The target is a DUF2442 domain-containing protein from Selenomonadaceae.

Target sequence: MRIHPIAVKPLSNYILSVTFSNGEHRHFDVKPYLDIPFFTPLKNMEEFKQVFVNDFTVEWKNGRDIAPHELYDGSVSAPTSV

Starting minibinder sequence: GPELSLDELLRRYREIADPIERLFEEVDDEYALRRVAAFREALAAVRTFADLRRVVADDGERAMGAAQAIEIRRARQ

Modelled complex:
Amino acid sequence: MRIHPIAVKPLSNYILSVTFSNGEHRHFDVKPYLDIPFFTPLKNMEEFKQVFVNDFTVEWKNGRDIAPHELYDGSVSAPTSV
Amino acid sequence: GPELSLDELLRRYREIADPIERLFEEVDDEYALRRVAAFREALAAVRTFADLRRVVADDGERAMGAAQAIEIRRARQ
């Protein structure tokens, strides 16, 4: 089964904290995507915060999503919380 | 540019889908491939300019946005 997100939390500055199916905790920076027309609505922080994991990947309530391969490859390892 | 017929616009959007699909195949992204497949299916059902506008603004922008996201990441690597 391919790596996919199993949990997500919106952080400040358009960062997502994502837990993946392999147990990794990673941070994904959405800022580079905000000038893409599909993603522009997420500039609104109220919209950005309404994020969840669907059956396949991260999705926002407004219908935007990021493919799981892109989410993983575009993220970086998060600092381990204590 | 000059006004195009519905048939000409449909042809152009189907042609846009081709390099997008090849990109998604290259990165082996099955989720993205379903998005471009949905776009092609929606285009095949278009009967009016209003249908086309709706399809492009929804399925089209979704597929194109996914392709643009990949291109941005690859350019940053």
């Amino acid at each position: 089964m391919r790596i996919h997100p199993i949990a997500v939390k919106p952080l400040s500055n358009y960062i997502l904290s994502v837990t993946f199916s392999n147990g990794e905790h990673r941070h994904f920076d959405v800022k580079p995507y905000l000038d893409i027309p599909f993603f522009t609505p997420l500039k609104n922080m109220e919209e950005f915060k309404q994020v969840f994991v669907n059956d396949f990947t991260v999705e926002w309530k407004n219908g935007r999503d990021i493919a799981p391969h892109e989410l993983y490859d575009g993220s970086v390892s998060a600092p381990t919380s204590v | 540019g000059p006004e195009l017929s519905l048939d000409e616009l449909l042809r152009r959007y189907r042609e846009i889908a081709d390099p997008i699909e090849r990109l998604f195949e290259e990165v082996d992204d099955e989720y993205a491939l379903r998005r471009v497949a949905a776009f092609r299916e929606a285009l095949a059902a278009v009967r009016t300019f209003a249908d086309l506008r709706r399809v492009v603004a929804d399925d089209g922008e979704r597929a194109m946005g996914a392709a643009q996201a990949i291109e941005i990441r690859r350019a940053r690597q």

All structures and binding outcomes described here come from computation, not from experiment.

The first mutant carries Y31R/R73Q and is predicted to bind far more weakly than the starting design, which remains the incumbent. Tyr31, in the binder's second helix, lies against target Phe56, Thr57, Asp65, Ala67 and Pro68 and hydrogen-bonds to Asp65. Arg73, in the binder's third helix, touches target Asp73 and forms a salt bridge with target Glu70. With the aromatic ring replaced at one site and the charge removed at the other, the mutant has no reliable placement on the target. Either edit could be responsible.

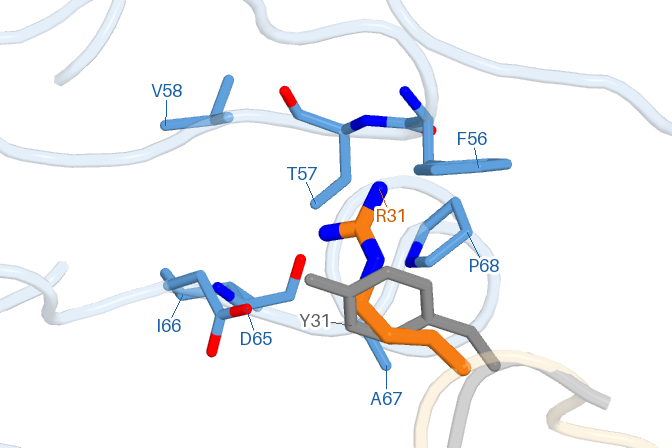
Y31R overlaid on the incumbent's pose near target Phe56, Thr57, Asp65, Ala67 and Pro68, with the old side chain in gray, the new one in orange and target residues in blue. Throughout, dashed lines are the polar contacts of just the one model drawn; the text follows the consensus of the predictions, so the two can differ.

The binder is next changed by R35Q/A63V. A large predicted enhancement follows, and this mutant becomes the incumbent. In the second helix, the salt bridge from Arg35 to target Asp65 gives way to a neutral hydrogen bond from Gln35. Binder position 63, in the third helix, has no lasting contact as either alanine or valine. Binder Arg62 also comes near the like charge of target Arg64, which would ordinarily be a cost. Less crowding of positive charge around target Asp65, or better packing within the binder, might explain the gain, but the edits are not tested apart.

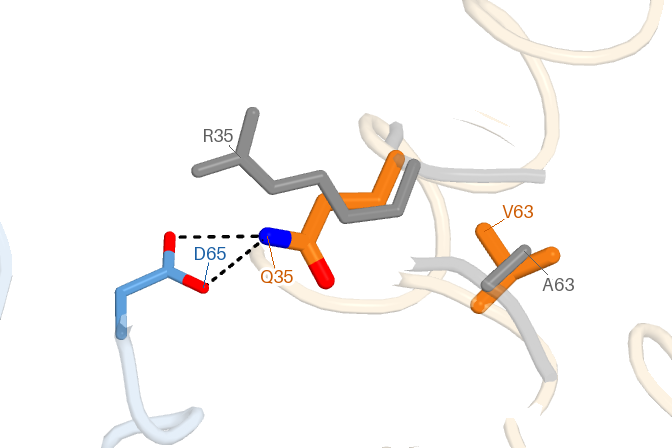
R35Q/A63V, shown with target Asp65.

In the new incumbent, R53E boosts predicted binding and is carried forward. Neither the arginine nor the glutamate at this third-helix position engages the target steadily, so the contacts do not explain the result. Reversing the charge may act through longer-range electrostatics or through the stability of the binder's own fold.

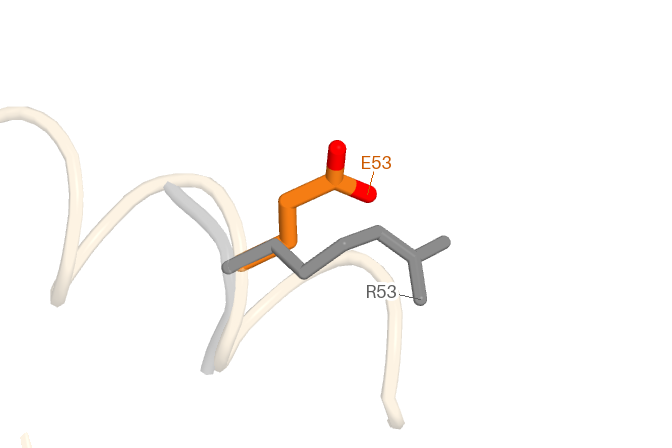
R53E, with no target residue near enough to be drawn.

The D29V/R62Y mutant, built from the incumbent, is modelled as much the weaker binder and is set aside. Asp29, in a binder loop, rests against target His69. Arg62, in the third helix, lies on target Phe38, donates a hydrogen bond to the backbone of target Gly63 and pairs with the charge of target Asp65. Tyrosine could offer a packing surface but cannot form that salt bridge, while valine removes a polar group from the loop. No dependable complex emerges to show which loss matters more.

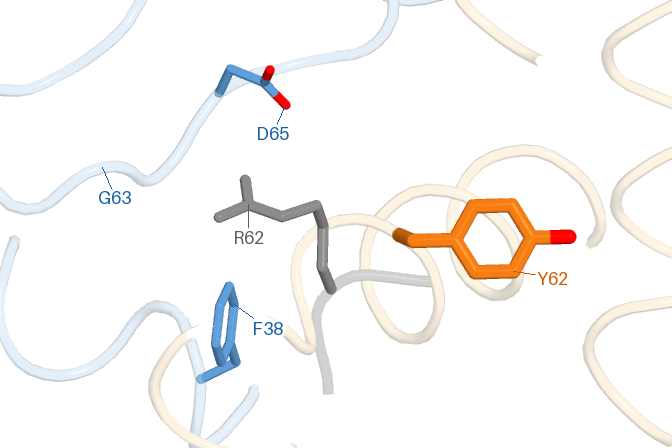
R62Y, shown with target Phe38, Gly63 and Asp65.

Given L4P/Y31V, computed binding drops steeply, and the incumbent stands. Binder Leu4 sits in a loop with no sustained hold on the target, whereas binder Tyr31 covers the patch around target Phe56 and Pro68. Valine has neither the broad ring nor a hydroxyl for target Asp65, and the mutant's position on the target becomes uncertain. The tyrosine is the likelier cause, although an effect of proline on the binder's fold cannot be excluded.

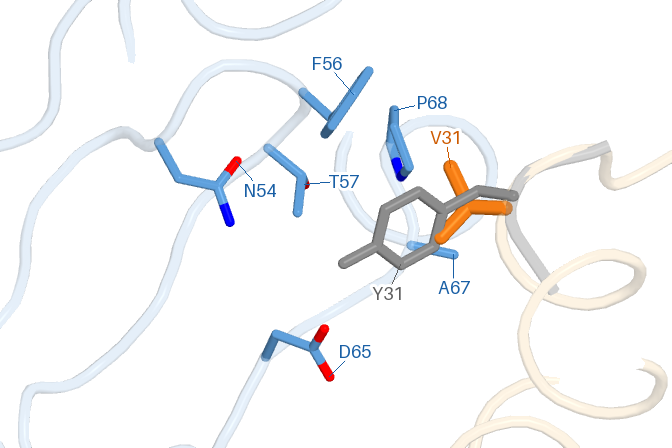
Y31V overlaid on the incumbent's pose beside target Asn54, Phe56, Thr57, Asp65, Ala67 and Pro68.

For this binder, F49L is predicted to be roughly binding-neutral, and it is not retained. Position 49 belongs to the binder's third helix and makes no persistent target contact with either side chain. Leucine keeps the site hydrophobic, which is presumably enough for whatever structural part it plays.

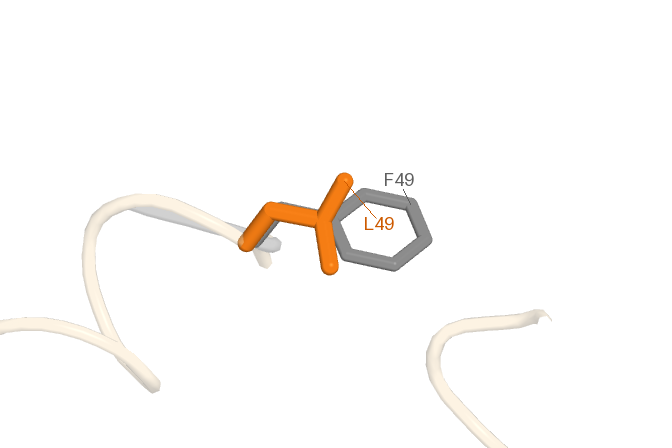
F49L, with no target residue within drawing distance.

Evaluated alone, Y31I gives a mutant expected to bind far more weakly than the incumbent, and it is rejected. No trustworthy bound arrangement is found, and this time the loss belongs to binder position 31 alone. Isoleucine is hydrophobic, but it cannot spread a flat face over the patch around target Phe56 and Pro68 or hydrogen-bond to target Asp65. The site appears to need the tyrosine's shape, its hydroxyl or both.

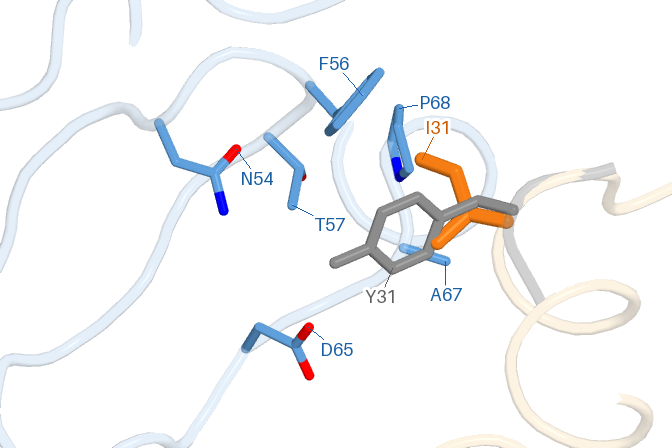
Y31I superposed on the incumbent's pose, with target Asn54, Phe56, Thr57, Asp65, Ala67 and Pro68.

The binder is then changed by D59T/I72L. Predicted binding is enhanced, and both third-helix edits pass into the incumbent. Binder position 59 has no stable target contact before or after. At position 72, isoleucine leans on target Ile36, whereas leucine meets target Pro32 and Tyr33. Leucine branches farther from the backbone, which may suit these rings and generally favors a helix, though its contribution is not isolated. Binder Gln35 meanwhile loses its hydrogen bond to target Asp65, suggesting that this bond is dispensable.

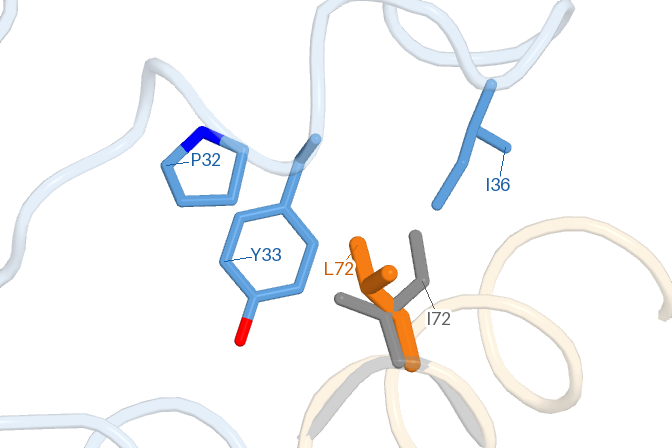
I72L, shown with target Pro32, Tyr33 and Ile36.

In this binder, A69P sharply reduces modelled binding and is discarded. Ala69, in the third helix, sits against target Tyr33 and Glu70. Proline keeps those neighbors and adds target Ile36, while binder Ile70 settles against target Glu70. Elsewhere, however, binder Tyr31, Leu72 and Arg73 lose touch with target Ala67, Pro32 and Asp73, respectively. Proline lacks the amide hydrogen that a helix uses for its backbone bonding, so a distortion probably spreads across the interface.

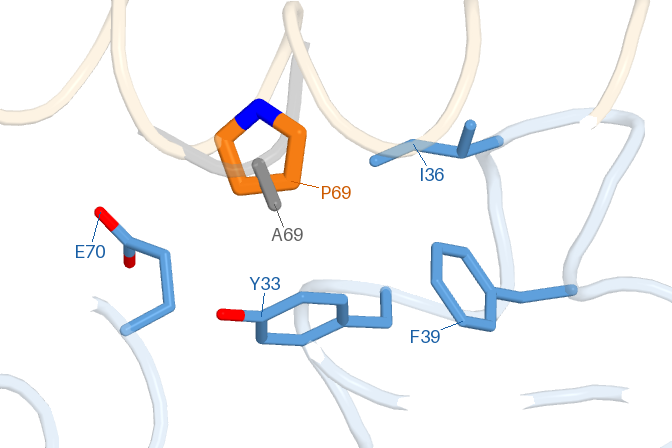
A69P, shown with target Tyr33, Ile36, Phe39 and Glu70.

Built from the same incumbent, the I70G/R73K mutant is by far the weaker binder in the prediction and is not kept. Binder Ile70 only grazes target Glu70, but binder Arg73 forms a salt bridge with that glutamate and lies against target Asp73. The mutant cannot be placed with any assurance. Lysine preserves the charge without arginine's flat, hydrogen-bonding guanidinium group, and glycine tends to loosen a helix, so either edit could do the damage.

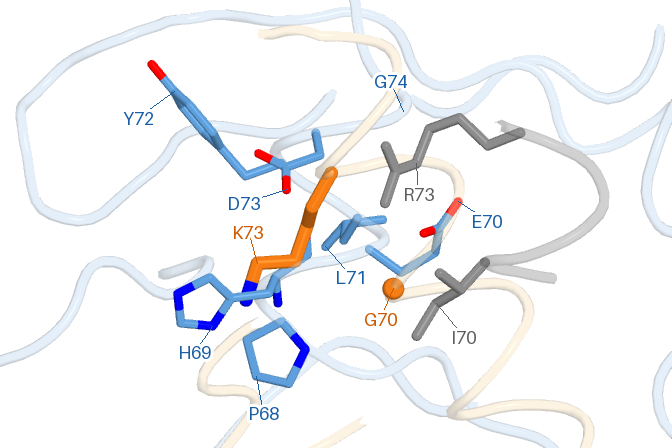
I70G/R73K overlaid on the incumbent's pose near target His69, Glu70, Asp73 and Gly74.

With R62S/R73H, expected binding falls a long way, leaving the incumbent in place. The edits remove the binder arginines that pair with target Asp65 and Glu70, and no convincing binding mode remains. Serine is probably too short to span target Phe38, Gly63 and Asp65, and histidine is shorter than arginine and mostly uncharged at neutral pH. The result fits a need for long cationic side chains, without showing what each contributes.

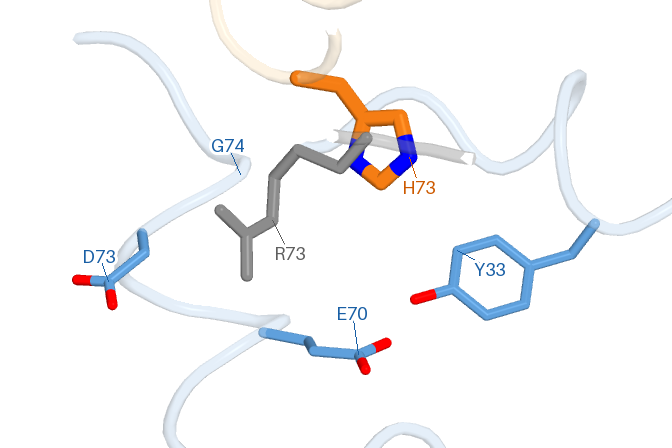
R73H, shown with target Tyr33, Glu70, Asp73 and Gly74.

For this binder, A69I is computed to hinder binding severely and is dropped. The alanine's methyl group fits against target Tyr33 and Glu70, whereas the isoleucine mutant finds no well-defined seat on the target. A side chain that branches next to the backbone may be hard to accommodate where the helix approaches so closely.

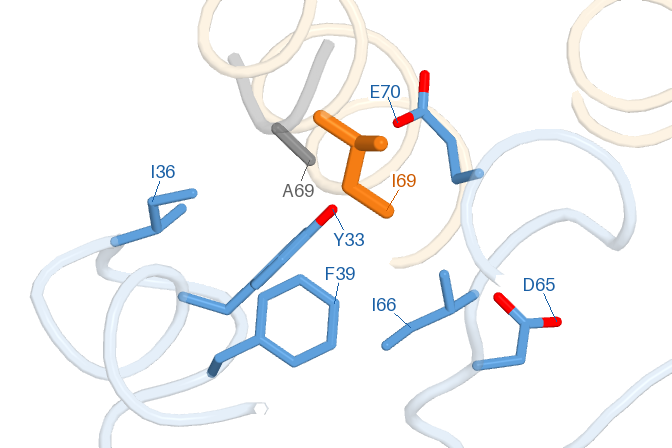
A69I, shown with target Tyr33, Ile36, Phe39, Asp65, Ile66 and Glu70.

A69F is evaluated next. This mutant is predicted to bind more weakly than the incumbent, which stays. The ring keeps the alanine's neighbors and reaches target Phe28, Phe39 and Ile66, while binder Ile70 gains contact with target Glu70. However, binder Arg73 shifts its packing from target Glu70 to Tyr33, and binder Leu72 leaves target Pro32. Binder Asp29 loses a hydrogen bond to the backbone of target His69 and approaches the like charge of target Glu70. New hydrophobic contact may partly repay the disturbance, which would explain why phenylalanine costs less than the smaller proline or isoleucine.

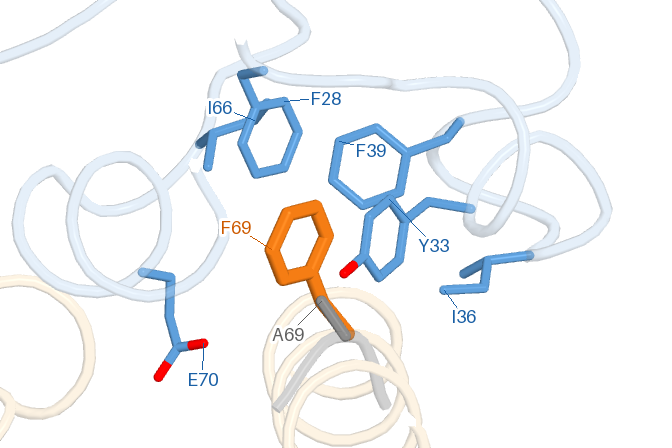
A69F among target Phe28, Tyr33, Ile36, Phe39, Ile66 and Glu70.

When the binder is changed by R34M/A69E, a large predicted impairment follows, and neither edit is kept. In the second helix, Met34 rests on target Phe56, which Arg34 only brushes. Binder Glu69 hydrogen-bonds to the backbone of target Ala67, but lies against hydrophobic target Phe39 and Ile66 and close to the negative charge of Asp65. New salt bridges join binder Glu30, Glu61 and Arg62 to target Arg2, Arg64 and Glu59, respectively. Binder Asp29 loses its bond to the target His69 backbone, and binder Tyr31 and Arg62 part from target Thr57 and Phe38. A poorly housed carboxylate is a plausible cause, though the methionine may share the blame.

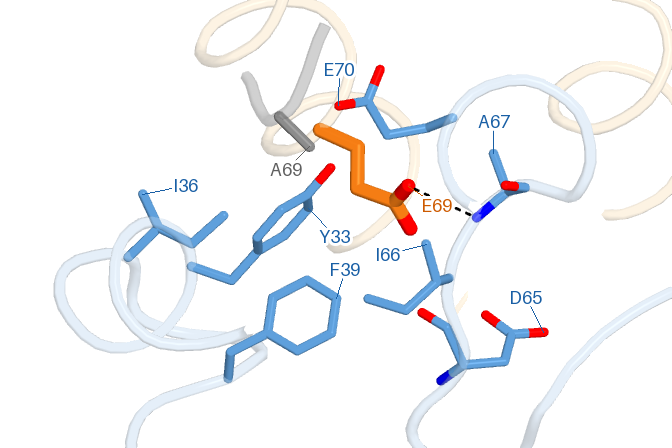
A69E, shown with target Tyr33, Phe39, Asp65, Ile66, Ala67 and Glu70.

In the incumbent, D28Y/Y31S greatly reduces computed binding and is not adopted. Binder Asp28, in a loop, holds target Arg2 through a salt bridge and a backbone hydrogen bond, and tyrosine cannot supply the charge. Serine at binder position 31 retains a hydroxyl, but lacks the ring that covers the target surface and carries that group out to target Asp65. The bound geometry is left unresolved. Losing Tyr31 could account for this, so the importance of Asp28 remains open.

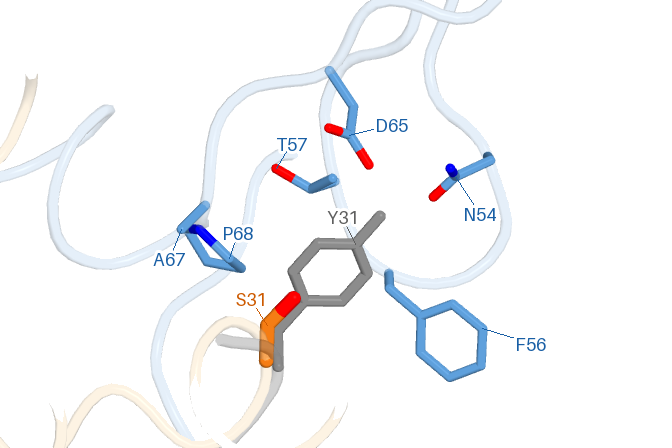
Y31S laid over the incumbent's pose near target Asn54, Phe56, Thr57, Asp65, Ala67 and Pro68.

The R34S/I70V mutant, made from the incumbent, is modelled as the weaker binder and is passed over. Binder Ser34 gives up the arginine's glancing contact with target Phe56. Binder Val70 sits against target His69, where isoleucine only skims target Glu70. These small shifts do not clearly explain the decline. Serine and valine both favor helices less than the residues they replace, which may contribute.

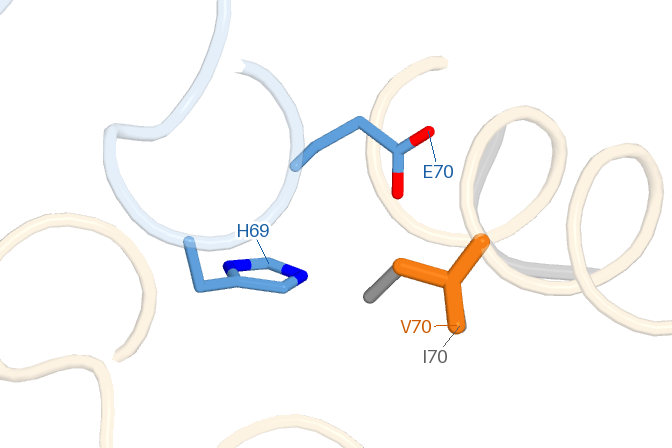
I70V, shown with target His69 and Glu70.

Given R76M, predicted binding stays about level, and the incumbent is retained. Arginine and methionine at this third-helix position both lie against target Pro32. The contact therefore seems to use the nonpolar length of the side chain, with little need for a charge.

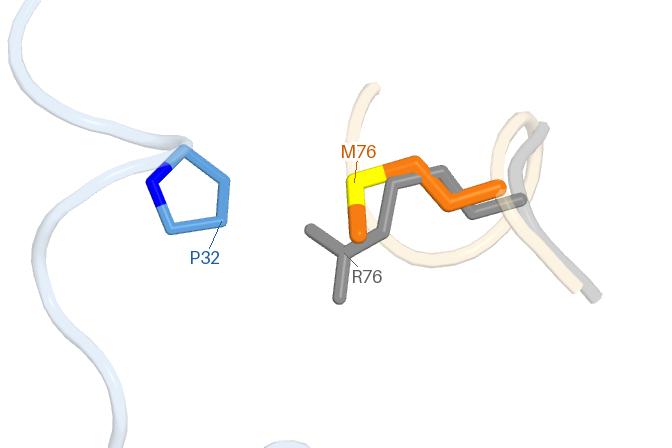
R76M, shown with target Pro32.

The best design overall carries R35Q/R53E/D59T/A63V/I72L. Its interface is modelled with confidence, and it is predicted to bind far better than the starting design.

Final sequence: GPELSLDELLRRYREIADPIERLFEEVDDEYALRQVAAFREALAAVRTFADLERVVADTGERVMGAAQAIELRRARQ

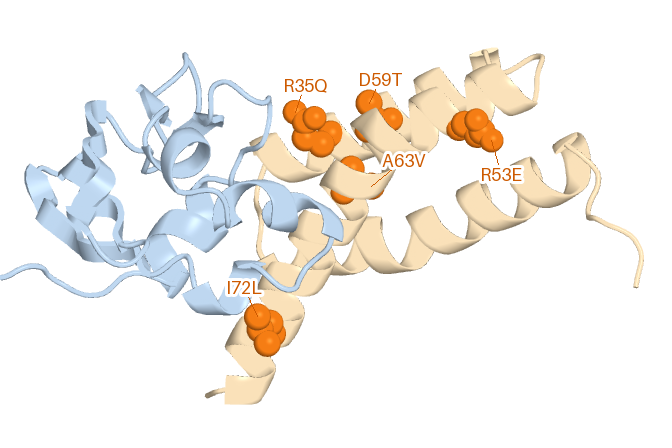
The whole final complex, with the target in pale blue, the binder in pale orange and the side chains changed by R35Q/R53E/D59T/A63V/I72L as orange spheres.

The predictions favor a binder that keeps tyrosine at position 31, lying across target Phe56, Thr57, Ala67 and Pro68 and hydrogen-bonding to Asp65. They also favor alanine at binder position 69, close against target Tyr33 and Glu70. Single edits support both preferences. Paired edits suggest, less firmly, keeping binder Arg62 and Arg73 opposite target Asp65 and Glu70, and binder Asp28 and Asp29 opposite target Arg2 and His69.

Near target Pro32, leucine at binder position 72 accompanies a predicted gain, and position 76 accepts either arginine or methionine. The models also prefer Glu53 and, as members of pairs, Gln35, Thr59 and Val63, although none of these binder residues holds the target steadily in the final complex. What they disfavor is replacing the binder's Tyr31, removing the charges at positions 62 and 73, putting proline or glycine into the contacting stretch of the third helix, or placing bulk or negative charge at position 69, even when doing so creates new contacts.